Designing a minibinder against a Herelleviridae mRNA interferase

The target is an mRNA interferase from Herelleviridae, or possibly one domain of it: MNNDLERGDIYYINLPEQPSWSHIQSGRRPCVVVQNNLGNLHSPNTIVVPLTTQHKVPLPTHFIVKETPRKSLGLTEAIVTVNKADLVEYIGHISKEEESKMEQALKVCLAL

The starting binder has 80 residues: SLEGLTIPQLVARRMPDLFRYLPLLYRLEKSPDPEDREAGEDMMDHFQRFQEAYQNGDRKGIERVFHLMRLLAAEVERNQ

Predicted structure:
């Protein structure tokens, strides 16, 4: 159950099938929860940033996550709202250093 | 439950899976596929962190790192 879902949690998520031109992969993949914890408590939905092991040119909208089975890159430009029911398996939680880098990447992504 | 185990007993409970992960690590490190070699580096990192957690008496760290090792092993086996 996702009753204790928190910002910074890492889950496998089921994403719906994506168009072939989309950069977002379909299927089961890891993500980091970025929604504030009041939203996580009270909404059926949350907001996540997908993680990838694909080699990509680093951008200031990206951050590294090592608290995962594979070292991964968080893609804040692919931020998405999902139903909490689609979070299928707990992986872990980002470290304090990773959270700081994620916040910096989100600020760049959203021009804050 | 696991709460009553000493740290050596906790590790002993995990040894059968760790013996399965060692040959997997060896195969990944020697694979001609660079994706496999990267997964092998990640698994080696998890073994090192498991060892550090054991040496430091860090029970939660032991279980956290073991969880990541299990997930990686499952991912690799699914992709074969």
């Amino acid at each position: 159950m996702n009753n204790d879902l928190e910002r910074g949690d890492i889950y496998y998520i089921n994403l719906p099938e994506q168009p072939s031109w989309s950069h977002i992969q379909s299927g089961r993949r890891p993500c980091v929860v970025v929604q504030n914890n009041l939203g996580n408590l009270h909404s059926p939905n949350t907001i996540v940033v997908p993680l990838t092991t694909q080699h990509k040119v680093p951008l200031p909208t990206h951050f590294i996550v090592k608290e995962t089975p594979r070292k991964s890159l968080g893609l804040t430009e692919a931020i998405v709202t999902v139903n909490k029911a689609d979070l299928v398996e707990y992986i872990g939680h980002i470290s304090k250093e990773e959270e700081s880098k994620m916040e910096q990447a989100l600020k760049v992504c959203l021009a804050l | 439950s696991l709460e009553g185990l000493t740290i050596p007993q906790l590790v002993a409970r995990r040894m059968p899976d760790l013996f399965r992960y060692l040959p997997l690590l060896y195969r990944l490190e020697k694979s001609p596929d660079p994706e496999d070699r990267e997964a092998g580096e990640d698994m080696m990192d998890h073994f090192q962190r498991f060892q550090e957690a054991y040496q430091n008496g860090d029970r939660k760290g032991i279980e956290r790192v073991f969880h990541l090792m299990r997930l990686l092993a499952a991912e690799v086996e699914r992709n074969q």

The target site combines strand residues Y12, E89, Y90, I91 and G92 with loop residues H55, K66, E67, T68, P69, R70 and K71. All structures and binding effects here are computed, not measured in a laboratory.

Each round makes replacements in the current lead, the best binder so far. The starting design has no reliable placement on the target, so what its residues touch is unknown.

Are H to V at position 67 and L to Y at position 71, both in helix 3, worth pursuing? No, predicted binding is worse. The variant has no dependable pose to explain why.

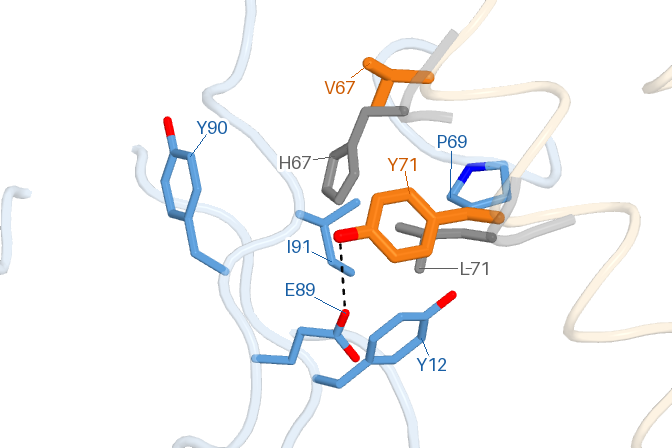
H to V at position 67 and L to Y at position 71, with old side chains gray, new ones orange, and target Y12, P69, E89, Y90 and I91 blue. Here and below, any dashes link polar atoms that lie close in one sampled model; a bond that most other predictions lack is treated as absent in the text.

Before we order E to Q at position 35 in helix 2 and L to P at position 71, do they hurt? Yes, modelled binding suffers. Proline may disrupt helix 3, though the pose remains uncertain.

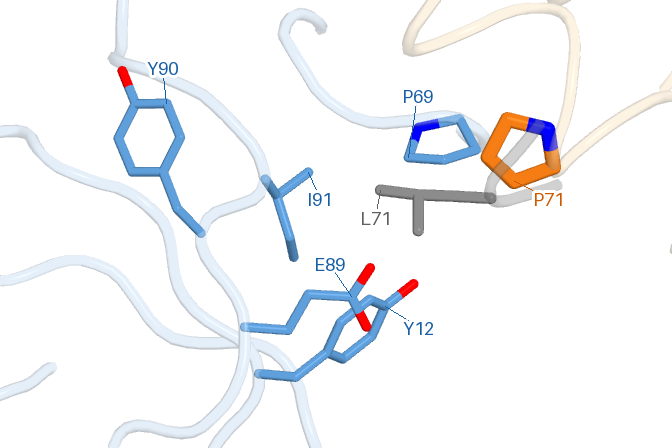
L to P at position 71, with target Y12, P69, E89, Y90 and I91.

How about H to W at position 46 in helix 2, with H to V at position 67? Probably not; binding is predicted to fall. Trading both histidines for greasier side chains leaves the placement unresolved.

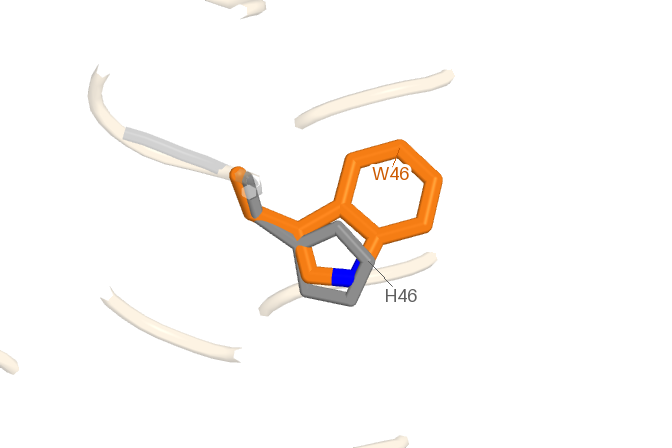
H to W at position 46, with the old binder overlaid on the new pose.

Would G to A at position 40, D to E at position 42 and H to F at position 46, all in helix 2, hurt how the binder sticks? Yes, they are predicted to hurt. Alanine generally suits helices better than glycine, but no clear interface emerges.

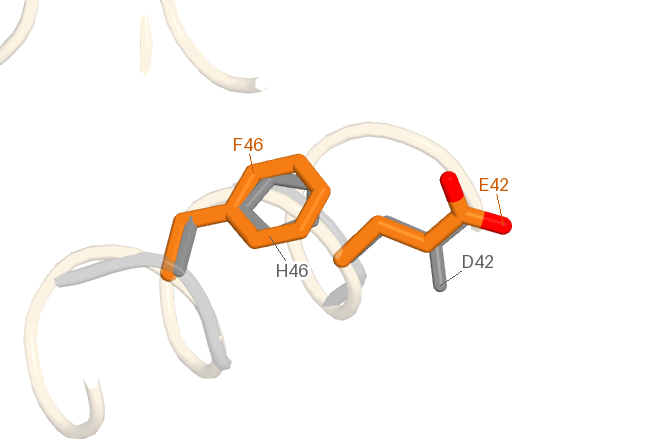
D to E at position 42 and H to F at position 46, with the old binder overlaid on the new pose.

Does binding rise after R to N at position 49 in helix 2 and H to F at position 67? No, it falls in the prediction. A positive charge and a polar ring are gone, with no trustworthy contacts to interpret.

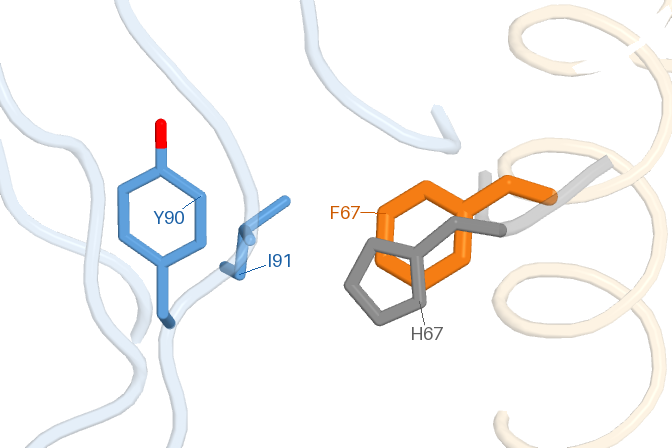
H to F at position 67, with target Y90 and I91.

Are L to F at position 71 and L to W at position 72 worth pursuing? No, the variant is expected to bind worse. These larger aromatics on helix 3 do not settle the pose.

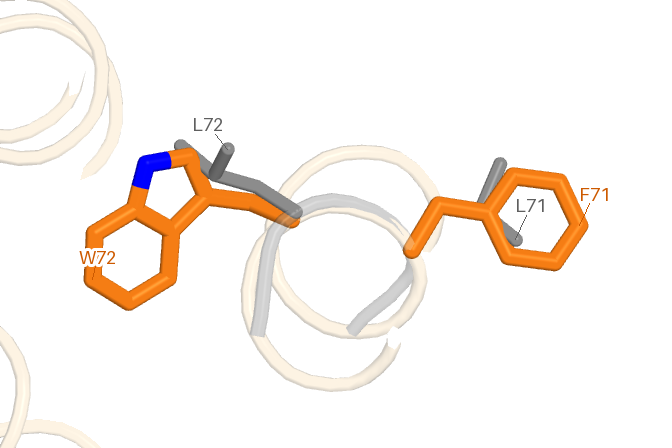
L to F at position 71 and L to W at position 72, with the old binder overlaid on the new pose.

Before ordering, should we expect harm from Q to E at position 9 in helix 1, D to I at position 42 and H to R at position 67? Yes, computed binding suffers. With the charges redistributed, the placement is still doubtful.

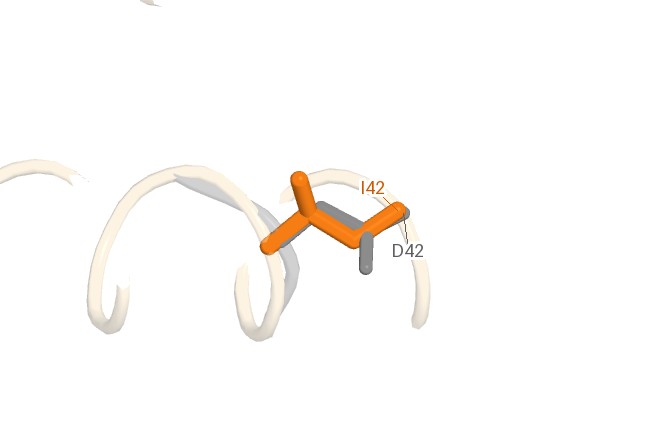
D to I at position 42, with the old binder overlaid on the new pose.

Is it worth trying A to Y at position 39 in helix 2, with H to W at position 67 and E to Q at position 75 in helix 3? Probably not; predicted binding drops. No reliable contacts reveal the cause.

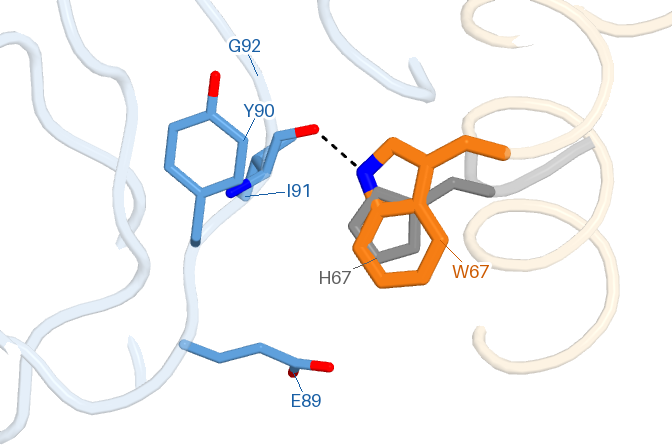
H to W at position 67, with target E89, Y90, I91 and G92.

Would E to W at position 38 in helix 2 and F to L at position 66 in helix 3 weaken the binder's hold? No, they are predicted to help greatly, and this variant becomes the current lead.

A well-defined pose now appears. Binder W38 rests against target H55, while binder L66 makes no lasting target contact. Ring packing may help, or the smaller leucine may adjust how the helices fit together. Because the replacements arrive together, neither earns the credit alone.

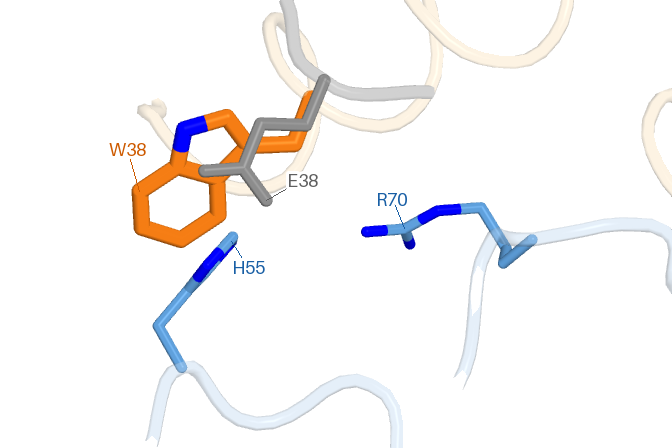
E to W at position 38, with target H55 and R70.

Binder A39 lies against target R70. Binder D42 touches target R70 and K71, forming a salt bridge with the arginine and a hydrogen bond to the lysine's backbone. Does binding rise after A to Q at position 39 and D to Y at position 42? No, predicted binding falls sharply. The pose becomes uncertain, perhaps because tyrosine lacks the charge to pair with target R70 and both replacements add bulk beside it.

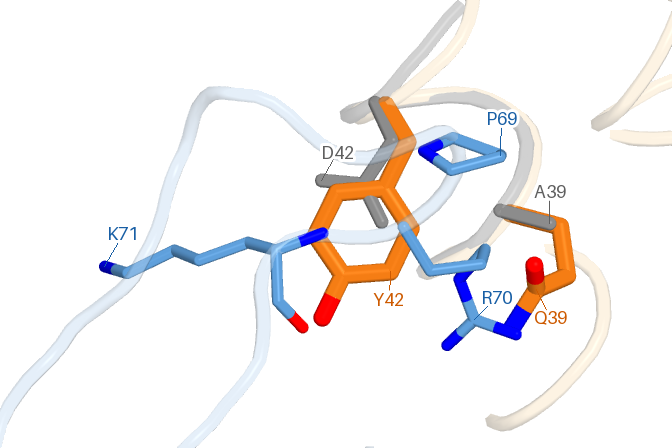
A to Q at position 39 and D to Y at position 42, overlaid on the earlier pose, with target P69, R70 and K71.

While binder D42 holds that loop, binder L71 nestles against target Y12, P69 and I91. Are D to N at position 42 and L to V at position 71 worth pursuing? No, modelled binding is far worse, and the placement is lost. Asparagine keeps aspartate's shape without its charge, and valine has less reach than leucine, so either the salt bridge or the hydrophobic packing may be the casualty.

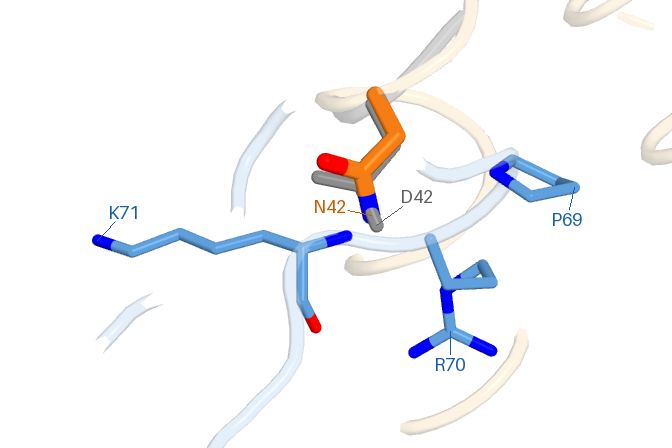
D to N at position 42, overlaid on the earlier pose, with target P69, R70 and K71.

Binder W38 meets target H55, and binder A39 meets target R70. Before we order W to H at position 38 and A to Y at position 39, do they hurt? Yes, predicted binding suffers badly.

Binder H38 only grazes target H55 and R70, while binder Y39 still leans on that arginine. Elsewhere, binder D42 stops packing against target K71, and binder R78 comes near target R28. Thinner packing at position 38 and repulsion between the arginines may both contribute.

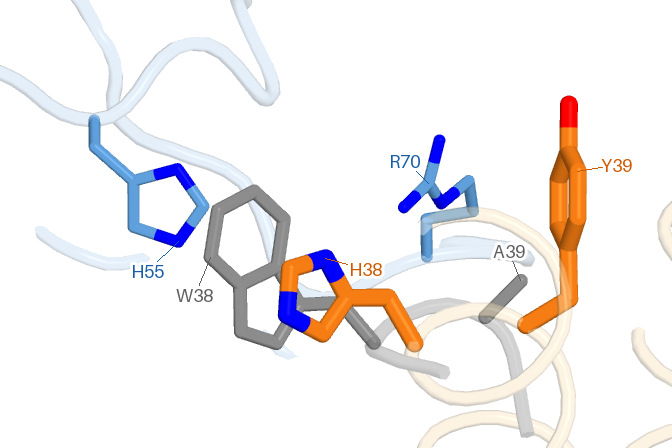
W to H at position 38 and A to Y at position 39, with target H55 and R70.

Neither binder F50 in helix 2 nor binder R64 in helix 3 touches the target consistently. Are F to L at position 50 and R to Q at position 64 worth a try? Probably, yes. A gain is predicted, and both join the current lead.

Binder Q64 hydrogen-bonds to the backbone of target I91, plausibly securing helix 3 against the strand. Binder L50 has no regular target contact, though an indirect contribution is possible.

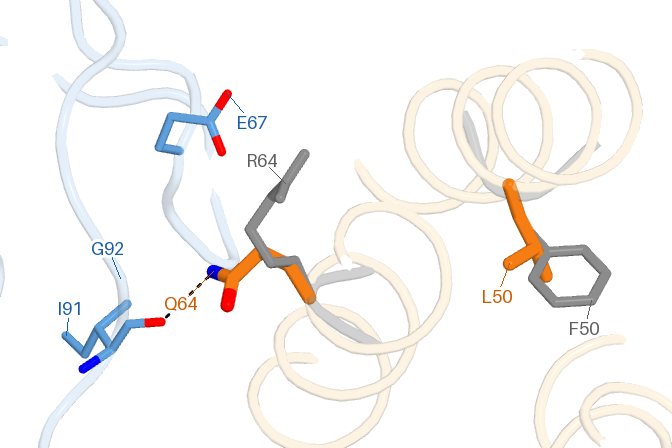
F to L at position 50 and R to Q at position 64, with target E67, I91 and G92.

Alongside that Q64 bond, binder H67 hydrogen-bonds to the backbone of target Y90 and rests on target I91. Binder E75 merely brushes target Y12, Q25, P69 and R70. Would Q to A at position 64, H to I at position 67 and E to W at position 75 hurt? Yes, a large loss is predicted, with no dependable pose. Alanine and isoleucine side chains cannot form hydrogen bonds, which probably matters, and tryptophan may add crowding.

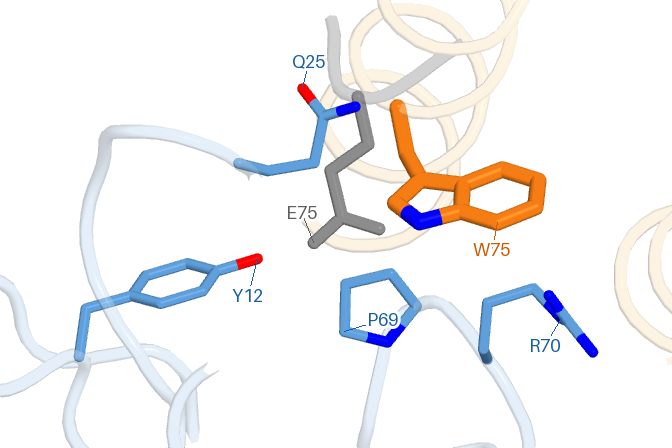
E to W at position 75, with target Y12, Q25, P69 and R70.

Binder E35 forms a salt bridge with target R70. In helix 3, L68 sits against target E67, T68 and P69, while N79 has no steady target partner. Does binding rise after E to D at position 35, L to Q at position 68 and N to Q at position 79? No, computed binding falls steeply, and the pose becomes unreliable. A plausible cause is polar glutamine where leucine supplies hydrophobic packing.

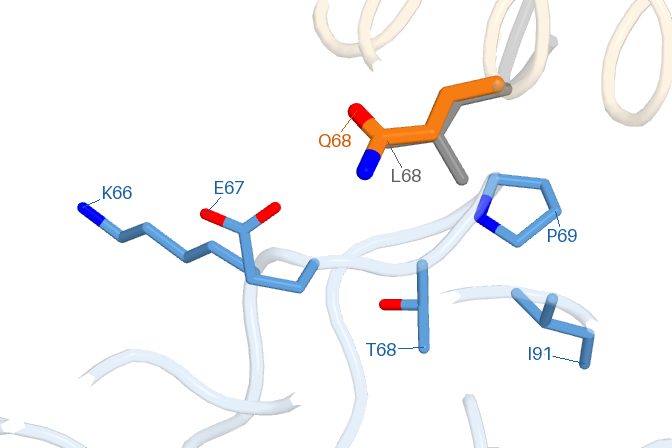
L to Q at position 68, overlaid on the earlier pose, with target K66, E67, T68, P69 and I91.

Binder E3, in a loop, has no persistent target contact; binder E35 pairs with target R70, and binder W38 rests on target H55. Are E to A at position 3, E to D at position 35 and W to E at position 38 worth pursuing? Yes, predicted binding improves, and all three enter the current lead.

Binder D35 keeps the salt bridge. Binder E38 touches and hydrogen-bonds to target H55 and adds its own salt bridge to target R70, so surrounding that arginine with acids probably helps. In hindsight, D35 looks an unlikely culprit in the previous round. The return of the original E38 also suggests that L66 matters to the earlier gain.

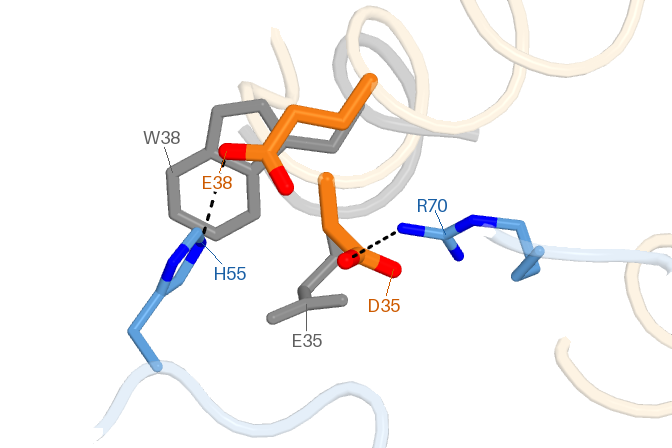
W to E at position 38 and E to D at position 35, with target H55 and R70.

The best design overall carries A3, D35, L50, Q64 and L66, and is predicted to bind far better than the start, with a confidently modelled interface: SLAGLTIPQLVARRMPDLFRYLPLLYRLEKSPDPDDREAGEDMMDHFQRLQEAYQNGDRKGIEQVLHLMRLLAAEVERNQ

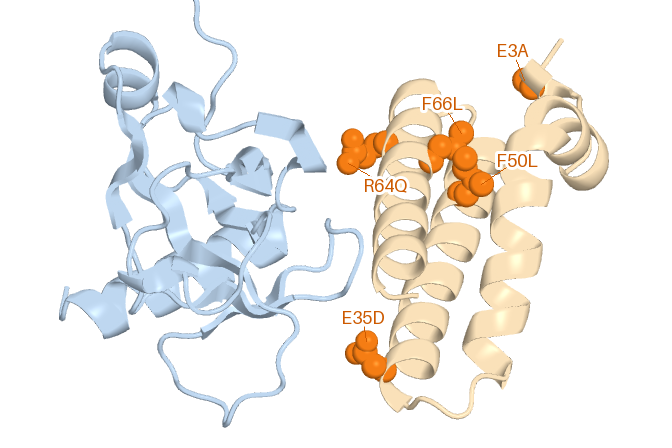
The whole final complex, with the target pale blue, the binder pale orange, and side chains that differ from the start as orange spheres.

On binder helix 2, the predictions favor acids at positions 35, 38 and 42 around target R70, with a small alanine at 39. Binder H46 touches target P69 and hydrogen-bonds to its backbone, while binder R49 pairs with target E67.

On helix 3, they favor leucines at 68, 71 and 72 around target P69, and hydrogen-bonding side chains, Q64 and H67, facing the backbone of target I91 and Y90. The binder's own R70 supplies a positive partner for target E89.

No replacement is tested alone, so the cautions are inferences. The predictions favor designs that avoid neutralizing position 42, enlarging 39, making 68 polar, exchanging the leucine at 71, or stripping the hydrogen bonds from 64 and 67.